User: What surface does this 64-residue minibinder cover on its target, a DUF22 domain-containing protein from Atribacterota?

Target: MIKNLTHHPVTIFKNNSVYRSIEPEGIVPRCQEERIQIGEIDEIPIMTTRFGPVYNLPDKEEGVFLIVSPIVANALPERDDLLVPDLLVRDSQGHIIGAEALARVTWWGCETF

Starting binder: LSAFEIAKLIFEEDLRMVNEDDYDEDVALNLYEQMKEVGKKVTDPKDKKKYLKMLKFFRFVLGI

In silico complex, binder last:
Amino acid sequence: MIKNLTHHPVTIFKNNSVYRSIEPEGIVPRCQEERIQIGEIDEIPIMTTRFGPVYNLPDKEEGVFLIVSPIVANALPERDDLLVPDLLVRDSQGHIIGAEALARVTWWGCETF
Amino acid sequence: LSAFEIAKLIFEEDLRMVNEDDYDEDVALNLYEQMKEVGKKVTDPKDKKKYLKMLKFFRFVLGI
Repeated sequence: MIKNLTHHPVTIFKNNSVYRSIEPEGIVPRCQEERIQIGEIDEIPIMTTRFGPVYNLPDKEEGVFLIVSPIVANALPERDDLLVPDLLVRDSQGHIIGAEALARVTWWGCETF
Repeated sequence: LSAFEIAKLIFEEDLRMVNEDDYDEDVALNLYEQMKEVGKKVTDPKDKKKYLKMLKFFRFVLGI
């Protein structure tokens, strides 16, 4: 069972045609954000964003996979039920309209940002 | 700021756009090109390794 935890439909393509459209569940996990000042120039603050823990992520359920944003998948390499869209499909104008696959984001598993 | 720190700031803006669902492909591609230019100046081996991981993630998000 695949659940879409993003705000947009995930359209899966197969053989150059729509195979499946996976509608949003209405729950969108995100990383917490903190704005921090790292310096200033001419009394103007220089800010950055520090990413914290993921929130709104359901617990793992047997036989259930969750489509999440890449930043969420990367933040939780121990969650083997998380997938992201991959092999992105573009229209003639270059806009992303779907994906041909779902991927694990495991190549970040040893270290974070 | 060092070249690596500038590259990291650019990368963090990409992450914010993804995390907030505020993603603009043209803006992201422009930031990616800027990150590559700054990355040419990263020389410390540890920083270079981190930079390459960030660049790989950015490419994955863009689908390139």

Reply: It covers a patch of strands and loops plus a short helical stretch. The binder's first helix lies along target R30, E33, T48 and F51, its second reaches R90 and I96, and its third meets P70, V84 and W107. Every structure and outcome here is computed, with no binding measurements behind it. Each design makes substitutions in the template, the best binder so far.

User: What happens with F11L, E12G and D21E together?

Reply: Binder F11 rests against target F113, E12 hydrogen-bonds to target T48, and D21 touches target H7 and hydrogen-bonds to H8. The design is predicted to weaken binding greatly. It has no reliable placement on the target. Glycine removes a hydrogen-bonding side chain and may loosen the helix, but any of the substitutions could contribute.

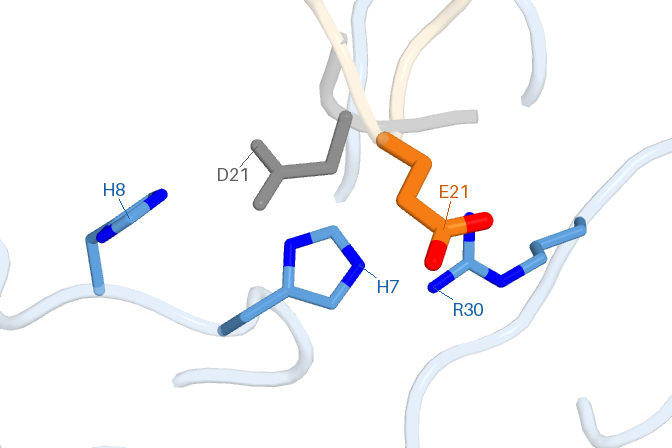
Binder D21E, overlaid on the earlier pose near target H7, H8 and R30, with the old side chain gray, the new one orange and target residues blue. The close-ups each come from a single predicted structure, whose polar contacts are dashed; the text goes by what most predictions agree on, which may be fewer bonds.

User: What about E25R, K56V and F57W?

Reply: Binder E25 forms a salt bridge with target R90 and meets I96, hydrogen-bonding to its backbone. K56 leans on target W107, and F57 sits among target P70, N74, W107, W108 and F113. Predicted affinity decreases sharply, and the pose becomes uncertain. Arginine might repel target R90 and tryptophan might crowd the phenylalanine site, though neither is tested alone.

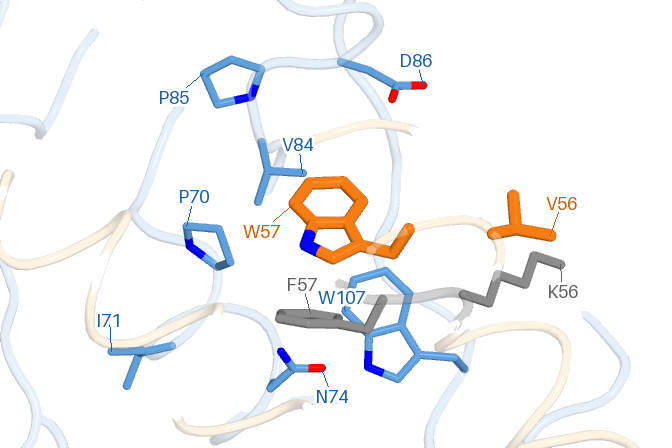
Binder F57W and K56V with target P70, I71, N74, V84, D86 and W107.

User: And F11I, F57L and L62A?

Reply: Binder F11 and F57 both touch target F113, while the backbone of L62 hydrogen-bonds to target R90. The calculation strongly disfavors this design and finds no dependable pose. Trading both rings for smaller side chains plausibly leaves the hydrophobic patch poorly filled.

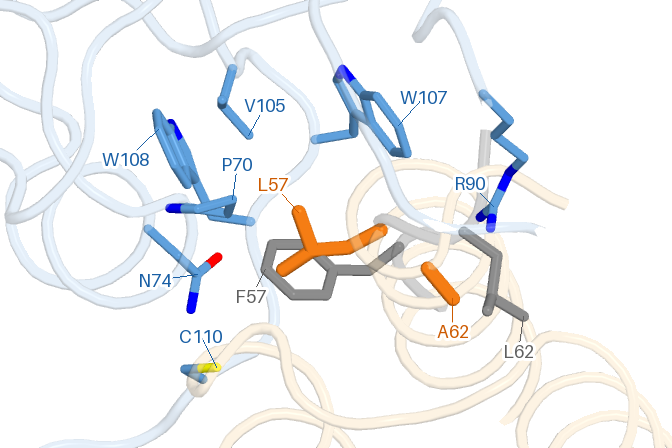
Binder F57L and L62A near target P70, N74, R90, V105, W107 and W108.

User: How does L15V with V18Y fare?

Reply: Binder L15 nestles against target F51, I71 and F113, and V18 also touches target I71. Predicted binding is greatly reduced. With no trustworthy pose, I can only infer that valine falls short, tyrosine is too bulky, or both.

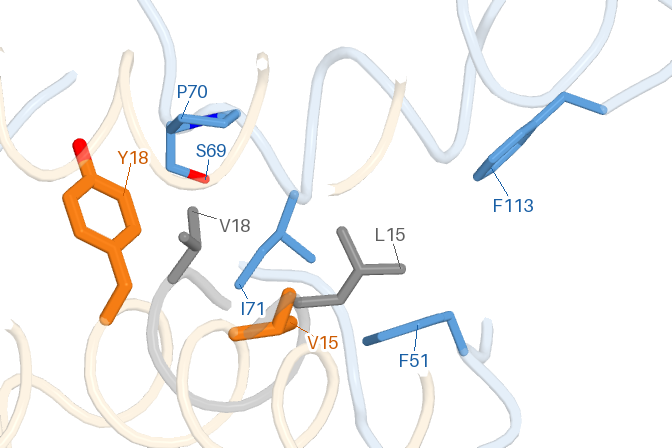
Binder L15V and V18Y beside target F51, S69, P70, I71 and F113.

User: What does N30Q do?

Reply: Binder N30, in the second helix, has no lasting contact with the target. Predicted binding is essentially unchanged. Glutamine makes none either, as might be expected of a similar amide, and the starting binder remains the template.

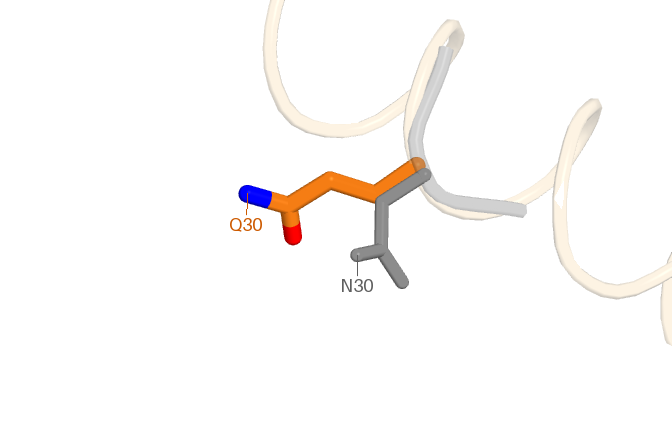
Binder N30Q, with no target residue near enough to show.

User: What about E20Q and E25D?

Reply: Binder E20 hydrogen-bonds through its backbone to target R30 but lies against the like-charged target E33. E25 pairs with target R90 and holds I96. This design is predicted to strengthen binding and becomes the template.

Q20 hydrogen-bonds to target E33, without the backbone bond to R30. D25 keeps its hold on target I96 but gives up the salt bridge, and binder V18 slips off target I71. Relieving the repulsion at position 20 is a likely benefit, though the substitutions are not separated.

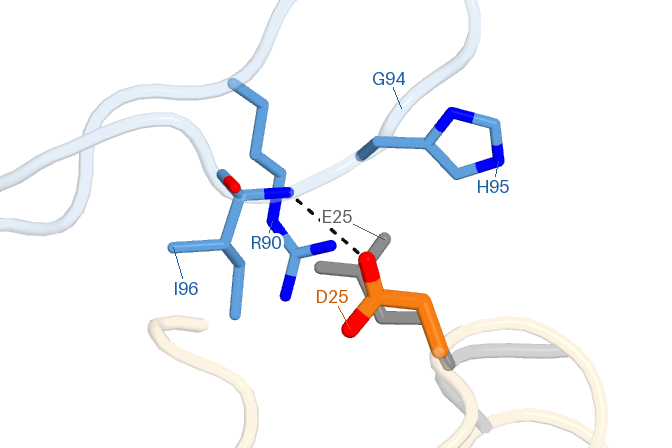
Binder E25D with target R90, G94, H95 and I96.

User: And D14F?

Reply: Binder D14, in the first helix, makes no persistent target contact. Predicted affinity increases, so F14 is carried forward. The ring makes no steady contact either. Elsewhere, binder V18 regains target I71 and K56 meets target W108, while F60 leaves target P70. The effect seems indirect, perhaps through a steadier helix, and the contacts do not settle it.

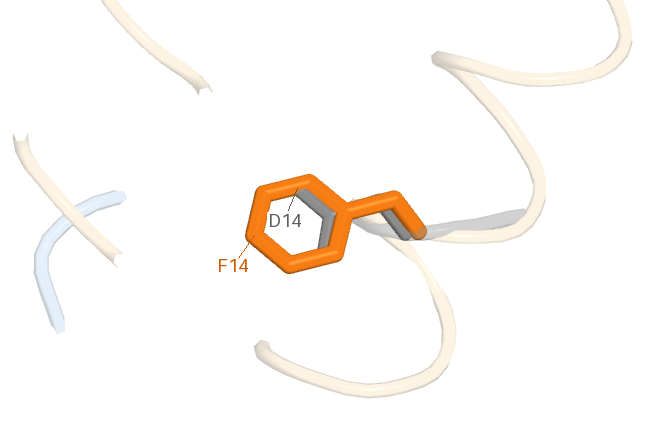
Binder D14F, with no target residue within drawing range.

User: What comes of D21S and D22E?

Reply: Both lie in the binder loop after the first helix, where D21 touches target H7 and D22 has no regular partner. The pair is favored by the calculation and joins the template. S21 stays against target H7 and adds a hydrogen bond to R30. E22 remains unengaged, and binder V18 loses target I71 again. A small hydroxyl may suit this spot, although E22 could share the credit.

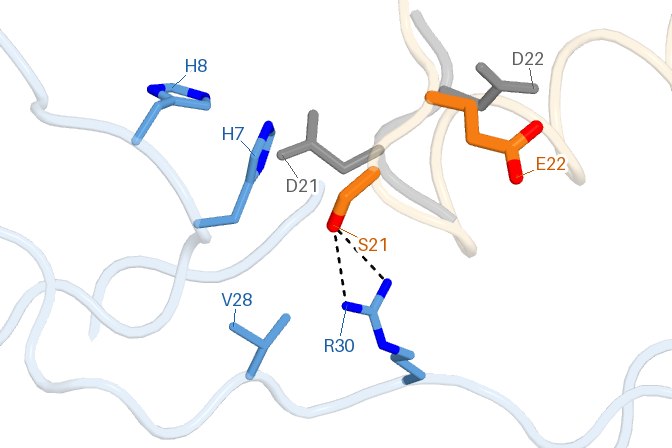
Binder D21S and D22E near target H7, H8, V28 and R30.

User: How about A3P, E5L and V18I?

Reply: Binder A3 and E5 have no stable target contacts, and V18 only grazes target S69, P70 and I71. Together the substitutions are predicted to boost binding, and this design becomes the template.

L5 now lies against target I38, while P3 stays clear and I18 remains marginal. Binder L1 gains target I41, E12 adds a hydrogen bond to the backbone of target T49, and R16 forms a salt bridge with target E33, though Q20 sits less snugly against E33. Leucine may help seat the first helix by covering a hydrophobic edge, but its share is not isolated.

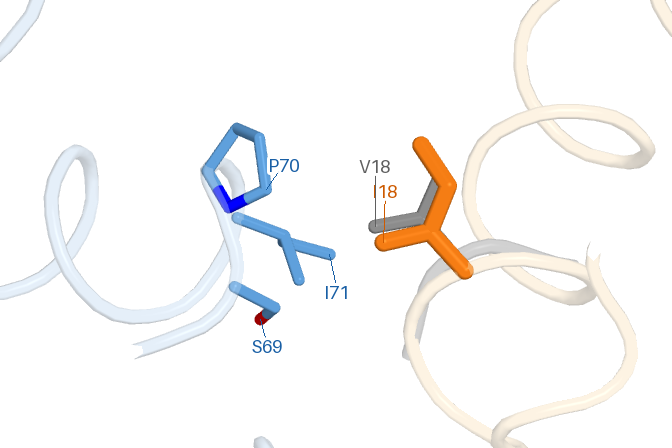
Binder V18I beside target S69, P70 and I71.

User: What do L29M, K36R and K40E do?

Reply: In the binder's second helix, L29 brushes target R90, while K36 and K40 have no steady partners on the target. Predicted affinity stays about level, and the template stands. None of the new side chains engages the target, which probably explains why even a charge reversal is tolerated.

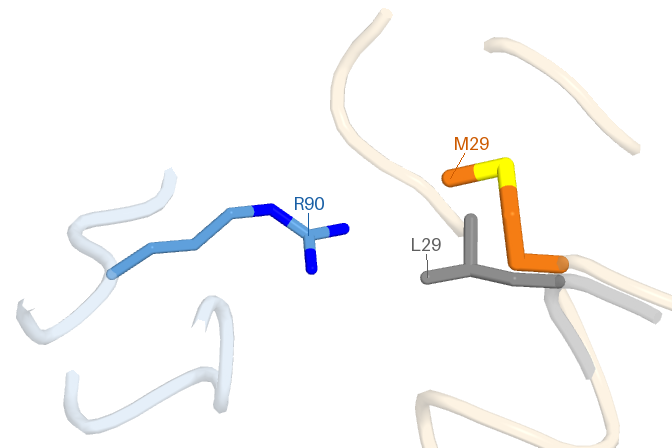
Binder L29M near target R90.

User: And K36R with K56Y?

Reply: Binder K36 is out of contact, and K56 lies along target W108. Predicted binding is about the same, so neither is kept. R36 stays unengaged and Y56 meets the same tryptophan, suggesting that a ring serves about as well as lysine's hydrocarbon stem.

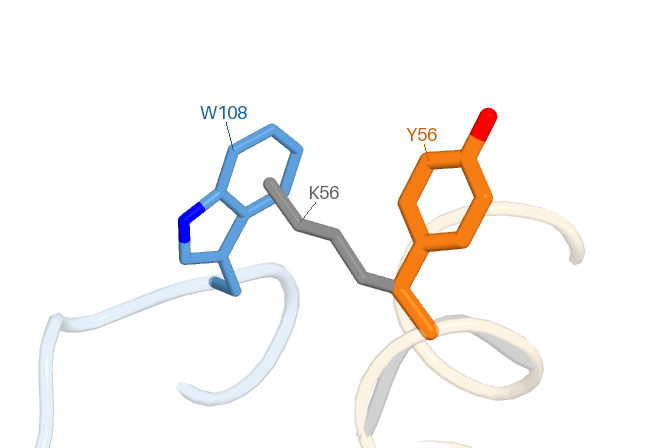
Binder K56Y with target W108.

User: What about K8Q and L62M?

Reply: Binder K8 skims target F113, and L62 hydrogen-bonds through its backbone to target R90. The calculation shows no clear preference, leaving the template as it is. Q8 has no steady contact, M62 keeps the bond, and binder Q20 settles against target E33. A backbone bond can plausibly survive a swap between similarly sized side chains.

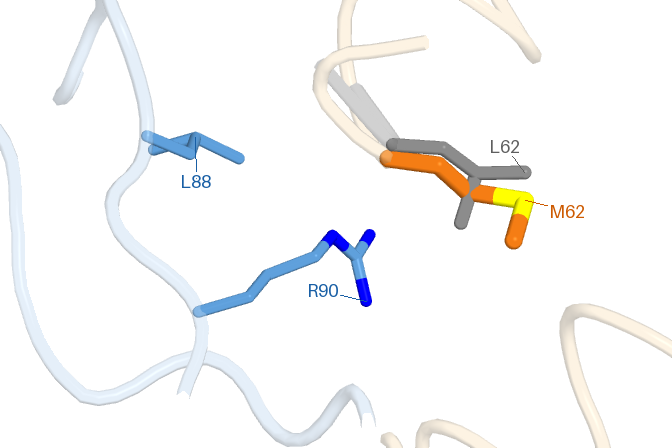
Binder L62M near target L88 and R90.

User: How do L15G and K56P fare?

Reply: Binder L15 rests on target F51, and K56 on target W108. The pair is predicted to diminish binding. G15 and P56 only graze those partners. Binder E12 loses its bond to target T49 and R16 its salt bridge to target E33, despite gains such as I18 reaching target I71. Both substitutions reduce packing and tend to destabilize helices, so either could be responsible.

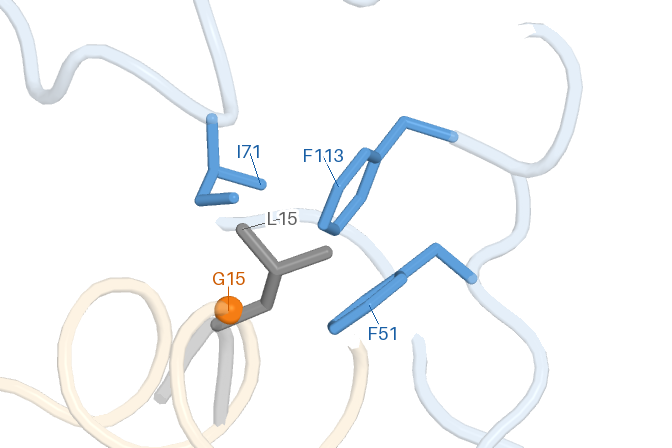
Binder L15G with target F51, I71 and F113.

User: What happens with E12Q, S21G and D26K?

Reply: Binder E12 hydrogen-bonds to target T48 and the T49 backbone, S21 touches target H7 and bonds to R30, and D26 brushes target H95. Predicted affinity decreases steeply. Q12 and G21 keep only faint contact, K26 has no steady partner, and binder R16 loses target E33 and T49. Binder L9 reaching target I38 apparently cannot offset the broken polar links.

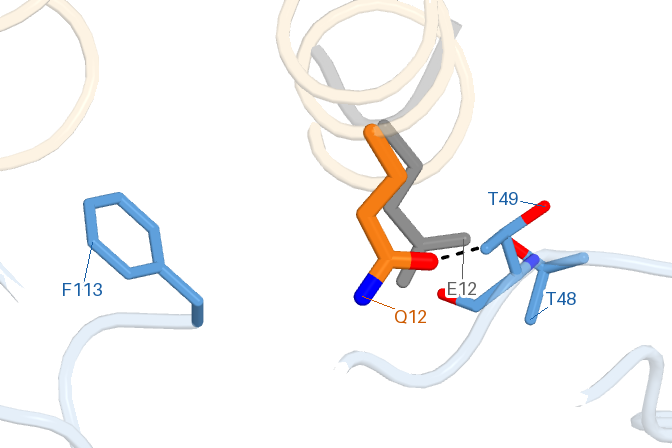
Binder E12Q near target T48, T49 and F113.

User: And L9Y, E12Q and F60L?

Reply: Binder L9 touches target T48, E12 bonds to target T48 and T49, and F60 lies among target V84, D86, V105 and W108. This design is heavily disfavored by the calculation. Y9 adds target I38, but Q12 keeps only the T48 bond and L60 merely skims target W107. Binder L1 and L5 lose their hydrophobic contacts, and R16 its salt bridge. An underfilled site at position 60 and a shifted first helix could both matter.

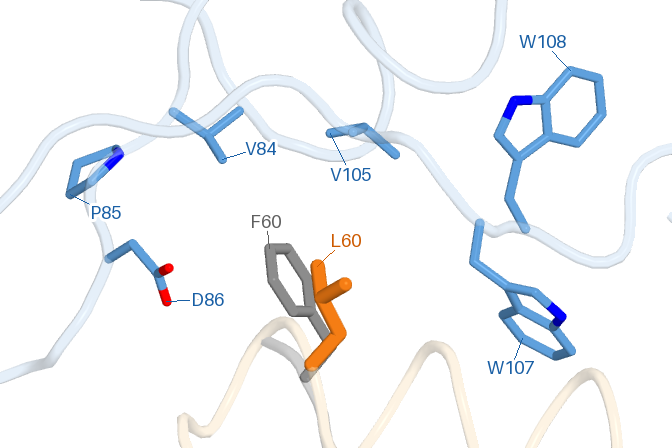
Binder F60L with target V84, P85, D86, V105, W107 and W108.

User: What does N19M do?

Reply: Binder N19 hydrogen-bonds to target E33 and the C31 backbone, bonds through its own backbone to target R30, and fits against target C31, F51 and I71. This one substitution is predicted to weaken binding severely, leaving no convincing pose. Methionine is longer and lacks the amide, so it probably cannot satisfy these polar partners.

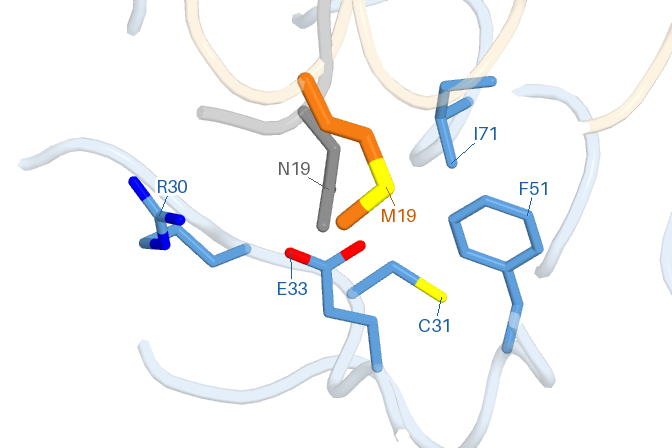
Binder N19M among target R30, C31, E33, F51 and I71.

User: What about Q20R and S21D?

Reply: Binder Q20 hydrogen-bonds to target E33, and S21 touches target H7 and bonds to R30. Predicted binding is reduced. Yet R20 forms a salt bridge with target E33, and D21 forms one with target R30 and hydrogen-bonds to H7. Binder F57 does lose target W108, but the contacts do not fully explain the result. The new charges may cost more to strip of water than their pairing returns.

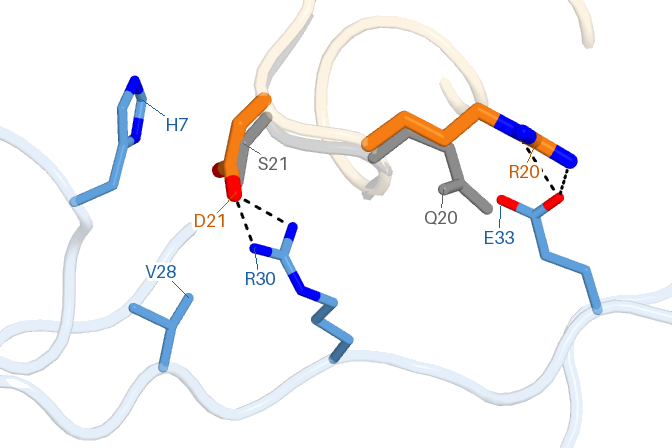
Binder Q20R and S21D with target H7, V28, R30 and E33.

User: Which design is best overall?

Reply: The template carrying A3P, E5L, D14F, V18I, E20Q, D21S, D22E and E25D. Its predicted binding is greatly improved over the start, and its interface is modelled with confidence.

Final binder: LSPFLIAKLIFEEFLRMINQSEYDDDVALNLYEQMKEVGKKVTDPKDKKKYLKMLKFFRFVLGI

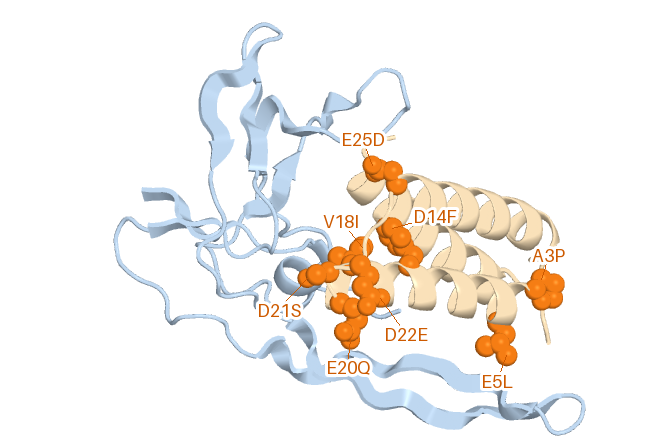
The final complex, with the target pale blue, the binder pale orange and side chains that differ from the start as orange spheres.

User: So what does this target want from a binder?

Reply: The predictions favor a polar center flanked by hydrophobic contacts. The clearest preference is binder N19, whose amide suits target C31 and E33. Evidence for the other contact positions comes from combined substitutions or the modelled interface. They point to glutamate at binder 12 for target T48 and T49, arginine at 16 for target E33, and neutral polar residues at 20 and 21 for target E33 and R30. Binder D25 holds the backbone of target I96.

On the hydrophobic side, they favor leucine at binder 5 and 15 for target I38 and F51, and phenylalanine at 11, 57 and 60 for the patch spanning target P70, V84, V105, W108 and F113. Phenylalanine at binder 14 is also favored, apparently indirectly. Binder positions 29, 30, 36 and 40 tolerate the changes tried, as do tyrosine at 56 and methionine at 62.

The calculations argue against replacing binder N19 with methionine, changing E12, resizing the interface phenylalanines, putting glycine or proline at contact positions within the helices, and assuming that an extra salt bridge will help.